# Fitting a minibinder to a diguanylate cyclase

A tryptophan between a phenylalanine-rich chain end and a nearby loop marks this site on a bacterial diguanylate cyclase. The binder is a helical protein of 81 residues. All structures and effects on binding here are computed, so they are presumably sensible guesses rather than measurements.

Target sequence: MFEFWNAIKKQRFEEEVKKIEDEISRSKRFNYSFGVFVVDISHTTPKGISNLMPGKTISFHLMRKYIRGYDKLFGPFFRRYYIILPQSDRNAVNAVKQRIYKLAEEYNWGDLSIGEAVYDEDGKSALALLDTAISRLSS

Starting binder: SFEELKKKYSSEEINEAADVAYDELNRVREEKGLPDAGDDVSKFSKEERLEAFEGAKALLESFGFRKAASTLDYLLKEAAQ

The predicted pose of the binder on its target:
């Protein structure tokens, strides 16, 4: 039951995995690390709830403004953004994480949650990196 | 089928519709004072699913996203069962 709903969820997940796999391939080839964020906005209220279209547009624009031009932002899907930070070690990833939290505070977004993972320190596969980032959302 | 849906609509249109539907599902439960059921539509009643998906379609239409709104017809058909 719910074939269309579940297929949409699966396809979105596979697209996220694919994007991370592409970055793993680049990172292996050029011998650098990269970061992955999962940014959960379920409890943010950039004017509360949403009927979202204005809220999604505002939050996407703000997020885009505070990451680098070649950082990859995609989503939201079910109130989560996914960010890939090419050529970023643990220190760079932590700096961006703190900058996003400062953005959320400045704009009164509410309870933003970020989980991070660093290739290949936190995992060597897209699934491992996503699992690690998701596990860190509550911490 | 989902493959037929993908032939008619872009991933962006499908994902936008799903995101609005997700938000409407949780709004409907919040209005009833019920806990968030996340993205598991099997935890929502038939009434909740229909209200949420119809609301999502109407919202998308009101903003002019007609193709994204049309994808909700597939979700409404499932929800009616």
């Amino acid at each position: 039951m719910f074939e269309f709903w579940n297929a949409i969820k699966k396809q979105r997940f596979e697209e996220e995995v694919k994007k991370i796999e592409d970055e793993i391939s680049r990172s292996k080839r050029f011998n650098y690390s990269f970061g992955v964020f999962v940014v959960d906005i379920s409890h943010t209220t950039p004017k509360g709830i949403s009927n979202l279209m204005p809220g999604k547009t505002i939050s996407f624009h703000l997020m885009r403004k505070y990451i680098r031009g070649y950082d990859k932002l995609f989503g939201p899907f079910f109130r989560r953004y996914y960010i890939i930070l090419p050529q970023s070690d643990r220190n760079a990833v932590n700096a961006v994480k703190q900058r996003i939290y400062k953005l959320a505070e400045e704009y009164n977004w509410g309870d933003l949650s970020i989980g991070e993972a660093v290739y290949d320190e936190d995992g060597k596969s897209a699934l491992a990196l996503l699992d690690t980032a998701i596990s860190r959302l509550s911490s | 089928s989902f493959e037929e849906l993908k032939k008619k609509y872009s991933s962006e249109e499908i994902n936008e519709a799903a995101d609005v539907a997700y938000d409407e599902l949780n709004r409907v439960r919040e209005e009833k004072g019920l806990p968030d059921a996340g993205d598991d539509v099997s935890k929502f009643s038939k009434e909740e699913r229909l209200e949420a998906f119809e609301g999502a379609k109407a919202l998308l239409e009101s903003f002019g996203f007609r193709k994204a709104a049309s994808t909700l017809d597939y979700l409404l058909k499932e929800a009616a069962q």

That tryptophan, target Trp5, touches binder Ala21, Leu25, Val41, Phe53 and Leu75. Each variant edits the current lead, initially the starting binder, and is compared with it.

## 1. A18V, L59E, E78G

Together, A18V, L59E and E78G are predicted to destabilize the complex greatly. Binder Glu78, in helix 4, hydrogen-bonds to the backbone of target Glu3, Phe4 and Trp5, probably capping the start of that helix. Glycine has no side chain to do this. No reliable pose emerges, so the other edits may share the blame.

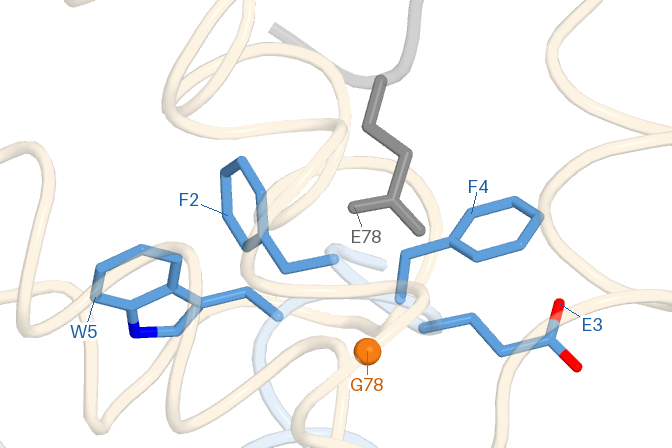
E78G laid onto the earlier pose, with the old side chain gray, the new residue orange and target Phe2 through Trp5 blue. Throughout, dashed lines are the polar contacts of just the one model drawn; some don't hold up in repeat predictions, and the text doesn't count them.

## 2. F2M, L59Y, E78M

The variant with F2M, L59Y and E78M is predicted to bind far more weakly, and its placement is uncertain. Methionine cannot reproduce the hydrogen bonds of binder Glu78. Helix 1 also gives up the Phe2 ring that lies against target Phe4, Ala7, Ile8 and Gln11.

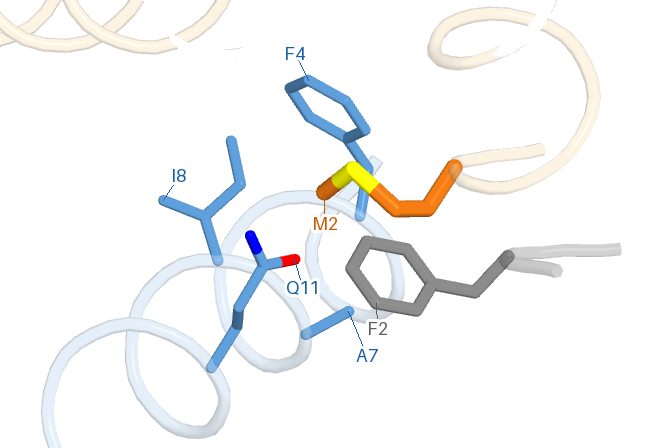
F2M beside target Phe4, Ala7, Ile8 and Gln11.

## 3. D39I, F53L

Pairing D39I with F53L is predicted to be very harmful. The binder loses the loop charge that pairs with target Lys9 and the helix 3 ring that meets target Trp5. Either loss could explain why no convincing complex forms.

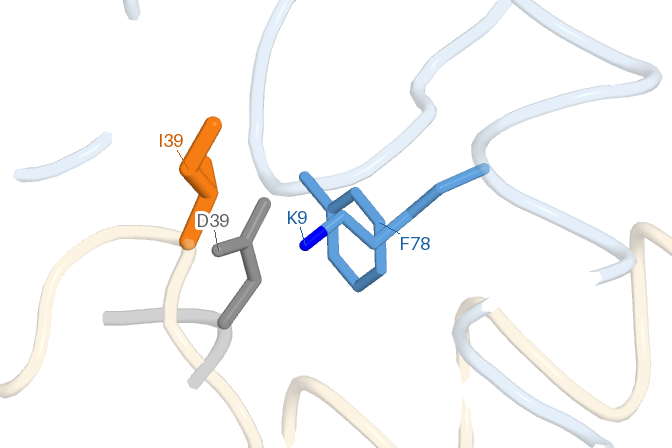
D39I with target Lys9 and Phe78.

## 4. N15Y, D23E, F63T

With N15Y, D23E and F63T, the binder is predicted to bind more tightly. In helix 2, Asn15 only grazes the target, whereas Tyr15 lies against target Ile8, Arg12 and Phe77 and hydrogen-bonds to Gln11 and Glu15. A ring with a polar tip seems suited to this mixed surface.

Binder Glu23 keeps the salt bridge to target Arg79 and also reaches Leu52, while binder Thr63 largely lets go of target Pro54. No single edit can be credited, and all three pass into the current lead.

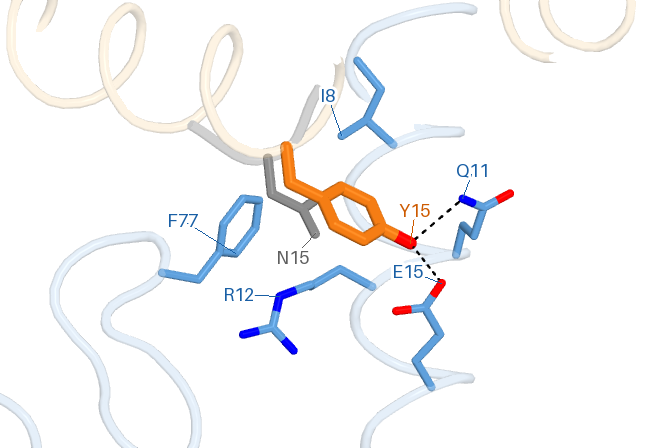
N15Y among target Ile8, Gln11, Arg12, Glu15 and Phe77.

## 5. F2Q, T63W, Y74H

F2Q, T63W and Y74H are predicted to destabilize the complex severely. Binder Gln2 retains target Ala7 but loses Phe4, Ile8 and Gln11. Binder Trp63 reaches target Ile49 and Met53, and binder His74 still meets target Phe4, so the lost packing at position 2 is a plausible cause.

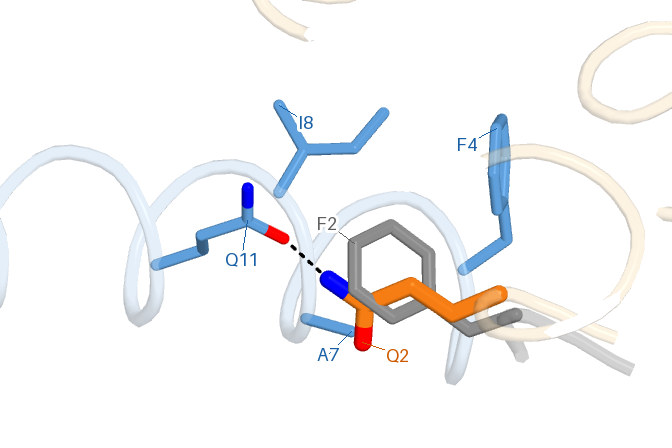
F2Q facing target Phe4, Ala7, Ile8 and Gln11.

## 6. D19M, T63S

D19M and T63S are predicted to stabilize the complex. In helix 2, Met19 gives up aspartate's hydrogen bond to the backbone of target Phe78 but nestles against Pro54, Phe77 and Phe78, a nonpolar patch that should suit a flexible, oily side chain. Binder Ser63 and Val20 now touch target Ile49, and binder Glu16 pairs with target Lys56. Both edits join the current lead, their separate contributions unknown.

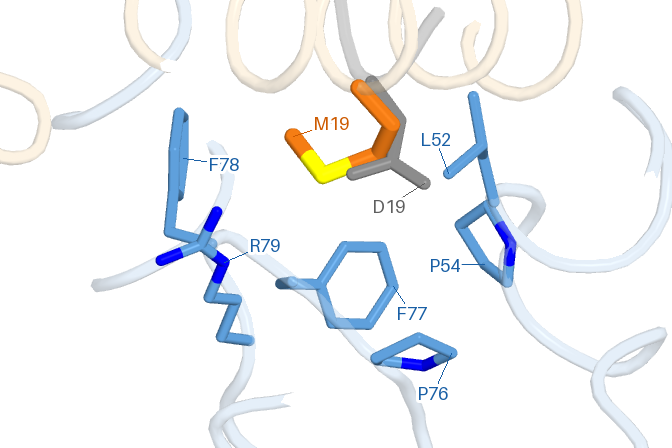
D19M near target Pro54, Phe77 and Phe78.

## 7. L5E, Y15W, N26L

Much weaker binding is predicted for L5E, Y15W and N26L. Binder Trp15 still contacts the target but lacks tyrosine's hydrogen bonds to target Gln11 and Glu15. In helix 1, the charged Glu5 loses leucine's hold on target Phe4. New contact between binder Leu26 and target Arg79 apparently cannot compensate.

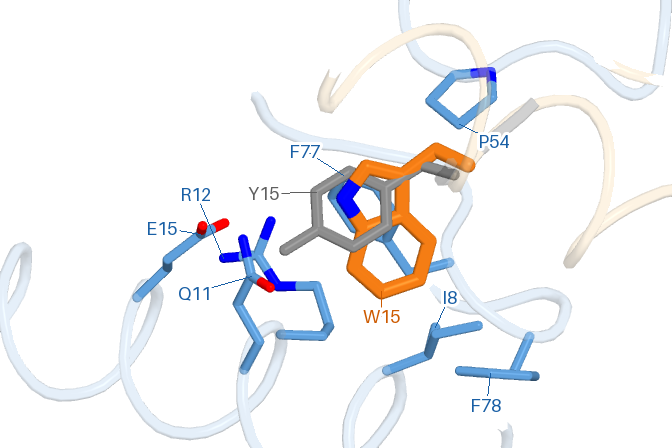
Y15W with target Ile8, Gln11, Arg12, Glu15, Phe77 and Phe78.

## 8. I14M, Y15V, R49M

Combining I14M, Y15V and R49M is predicted to be strongly harmful. Binder Val15 has neither tyrosine's reach nor its hydroxyl, and loses target Ile8, Gln11, Arg12 and Glu15. Binder Met14 moves from target Ile8 to Phe4. These losses seem to outweigh what binder Met49 gains at target Met1 and Trp5.

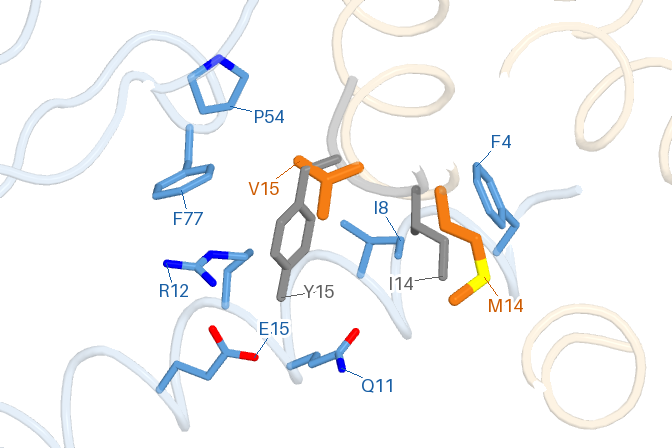
Y15V and I14M near target Phe4, Ile8, Pro54 and Phe77.

## 9. E23L, D39F

E23L plus D39F is predicted to weaken binding sharply. Nonpolar side chains replace the acids that pair with target Arg79 and Lys9. Losing those salt bridges is a likely cause, though there is no trustworthy pose to inspect.

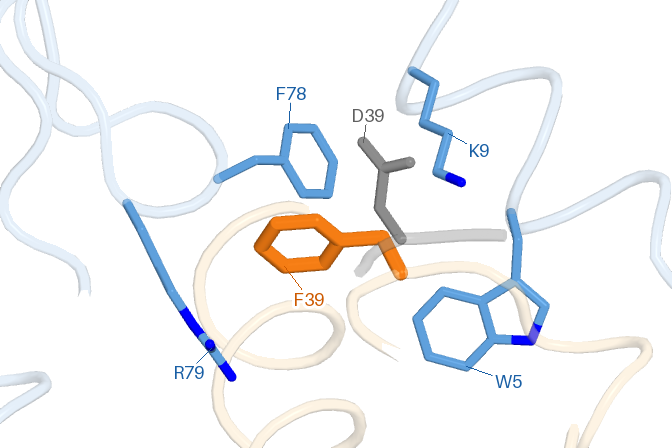
D39F beside target Trp5, Lys9, Phe78 and Arg79.

## 10. F2I, L5Q, F53M

A large destabilization is predicted for F2I, L5Q and F53M. In the current lead, binder Phe2 and Leu5 cover target Phe4, and binder Phe53 meets target Trp5. Smaller or more polar replacements probably fit these rings poorly, but the variant cannot be placed with confidence.

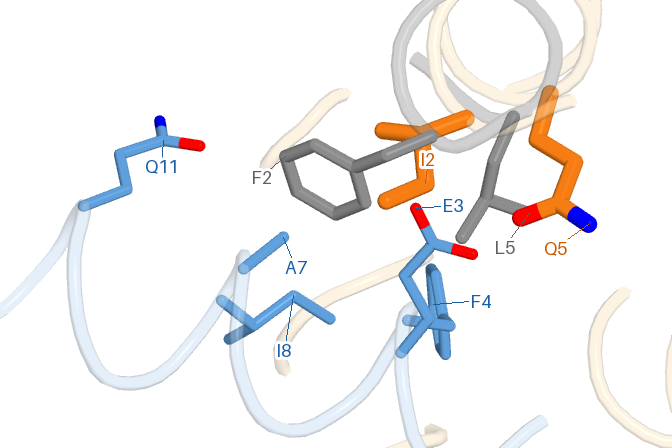
F2I and L5Q with target Phe4, Ala7, Ile8 and Gln11.

## 11. Y22M, L59R

The Y22M and L59R variant is predicted to bind much more weakly. Binder Met22 touches target Trp5, Phe78 and Arg79 just as tyrosine does, so those contacts explain little. In helix 3, Arg59 nearly loses target Ile49, a poor partner for a charge. Binder Leu25 also parts from target Trp5.

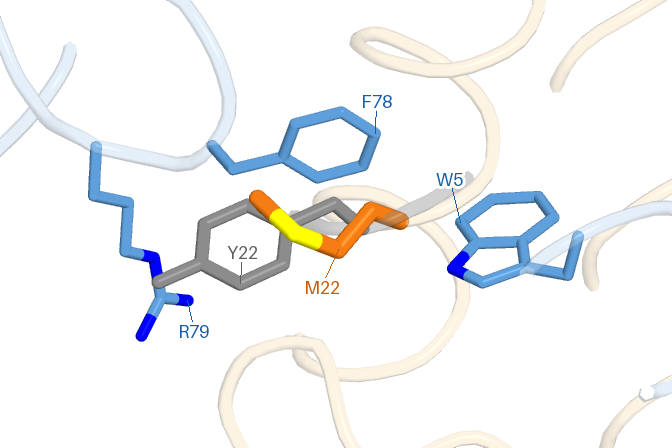
Y22M against target Trp5, Phe78 and Arg79.

## 12. Y22L, D39F, S63F

Y22L, D39F and S63F are predicted to be highly harmful, leaving no dependable pose. The salt bridge to target Lys9 is again removed, along with the binder's ring beside target Trp5, while bulk is added near target Ile49. These effects cannot be separated.

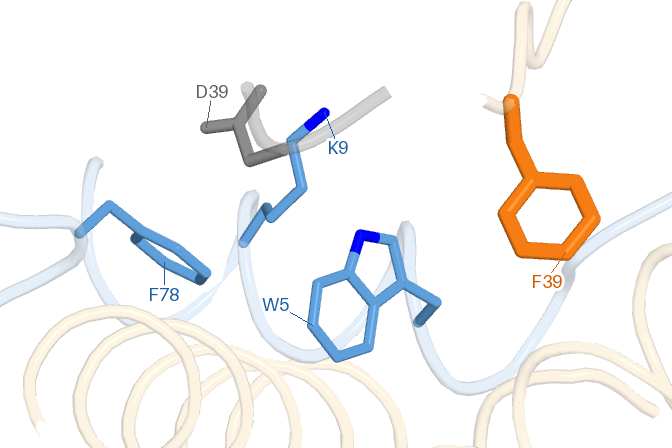
D39F overlaid on the earlier pose, with target Trp5, Lys9 and Phe78.

## 13. E23Q, S42A, E78Q

E23Q, S42A and E78Q are predicted to destabilize the complex greatly. Binder Gln78 makes no lasting target contact despite its glutamate-like shape, suggesting that charge matters at the positive end of the target's helix dipole. Binder Gln23 reduces the salt bridge with target Arg79 to a hydrogen bond, and binder Ala42 loses target Phe2.

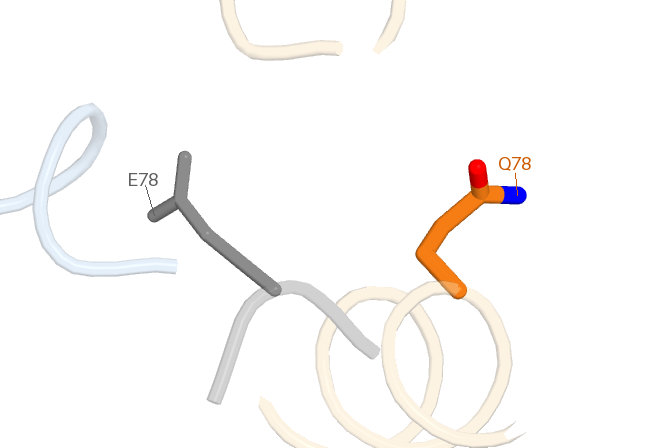
E78Q with the old binder laid onto the new pose and no target residue near enough to draw.

## 14. D36Y, V41L, L59F

With D36Y, V41L and L59F, the binder is predicted to bind more weakly. Its loop residue 36 trades a salt bridge with target Arg79 for a hydrogen bond to target Ser42. Binder Leu41 and Phe59 keep their partners, but binder Leu60 and Ser63 lose target Ile49, perhaps displaced by the larger ring.

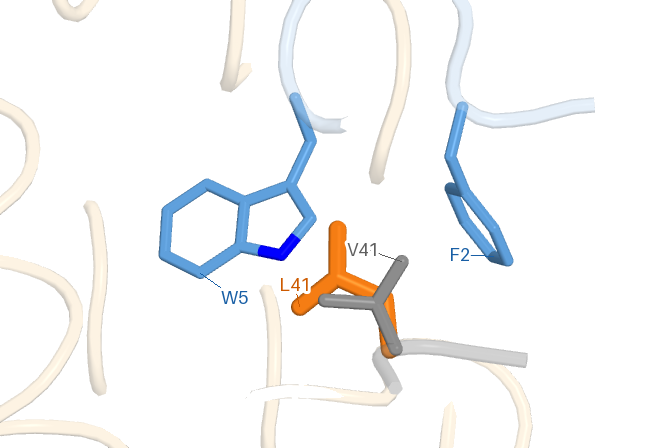
V41L next to target Phe2 and Trp5.

## 15. L5N, E78R

Far weaker binding is predicted when L5N accompanies E78R. Binder Arg78 would bring positive charge to a helix end that favors negative charge, and Asn5 offers little nonpolar surface to target Phe4. This is chemical inference, since the pose is unresolved.

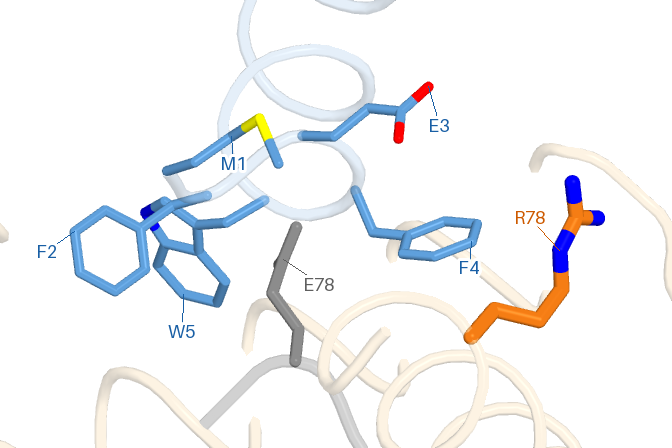
E78R superimposed on the earlier pose, beside target Met1 through Trp5.

## 16. S1M, M19D, E23D

S1M, M19D and E23D are predicted to do considerable harm. The pose shifts: binder Asp19 leaves the nonpolar patch to pair with target Arg12, and the shorter Asp23 only brushes target Arg79. Although binder Met1 gains target Phe4, the result fits a preference for the longer side chains at 19 and 23.

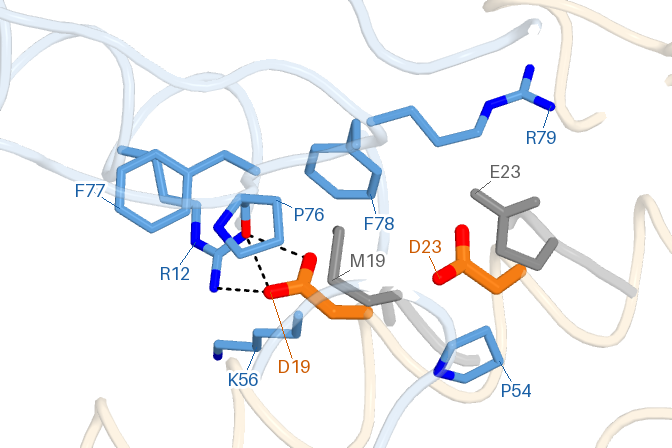
M19D and E23D with target Arg12, Pro54, Phe77, Phe78 and Arg79.

## 17. S42G, Y74F, L75M

The complex is predicted to be much less stable with S42G, Y74F and L75M. In helix 4, Phe74 and Met75 still meet target Phe4, but Met75 loses target Trp5. Binder Gly42 scarcely reaches target Phe2, and binder Asp39 loses its backbone hydrogen bond to Trp5. The enclosure around the tryptophan appears to loosen.

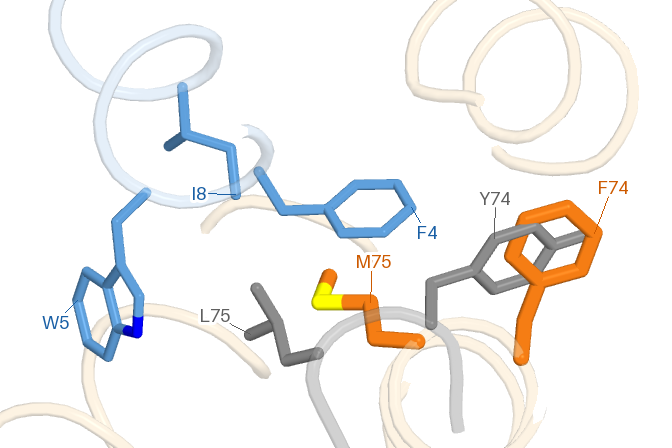
L75M and Y74F alongside target Phe4, Trp5 and Ile8.

## 18. N26Q, R49I

N26Q with R49I is predicted to be harmful. In helix 3, Ile49 keeps target Phe2 and adds Met1 and Trp5, while binder position 26 stays peripheral. The cost may lie in helix 2, where binder Ser11, Ile14 and Tyr15 lose contacts with target Gln11, Ile8 and Arg12, respectively.

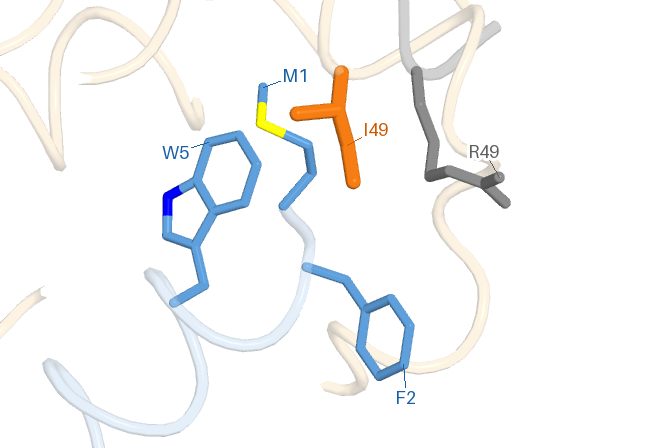
R49I near target Met1, Phe2 and Trp5.

## 19. S1F, D39L, S42F

The variant carrying S1F, D39L and S42F is predicted to bind far more weakly. Both new rings find partners, binder Phe1 at target Phe4 and binder Phe42 around target Trp5. Yet binder Leu39 cannot form the salt bridge to target Lys9, and hydrogen bonds to target Gln11 disappear. Extra packing seems a poor substitute.

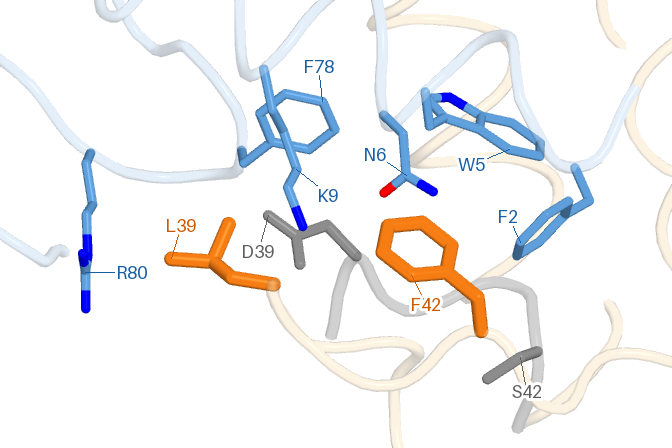
D39L and S42F among target Phe2, Trp5, Asn6, Lys9, Phe78 and Arg80.

## What this target wants

The best design is variant 6, which carries N15Y, D19M, D23E and F63S relative to the start. It is predicted to bind far more tightly than the starting binder, with a confidently modelled interface.

Final binder: SFEELKKKYSSEEIYEAAMVAYEELNRVREEKGLPDAGDDVSKFSKEERLEAFEGAKALLESSGFRKAASTLDYLLKEAAQ

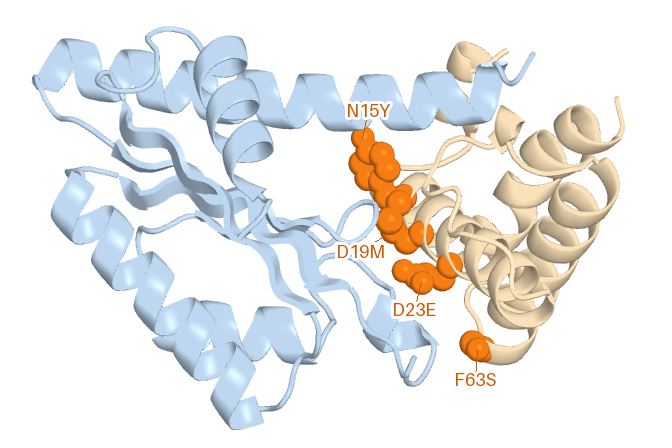
The final complex, with the target pale blue, the binder pale orange and side chains that differ from the start as orange spheres.

The predictions favor nonpolar cover for target Phe4, Trp5 and Ile8: aromatic rings at binder positions 2, 22 and 53, and leucines at 5 and 75. Along helix 2, they favor a tyrosine at 15 that both packs and hydrogen-bonds, and a methionine at 19 against target Pro54, Phe77 and Phe78. Binder Leu59 and a small residue at 63 suit target Ile49.

Around this core, they favor acids on the binder: Glu78 at the start of the target helix, Asp39 at target Lys9, and Glu23 and Asp36 at target Arg79. They disfavor neutralizing these acids, putting charges against nonpolar patches, and adding bulk at the expense of polar contacts. Because edits always come in groups, each preference remains an inference.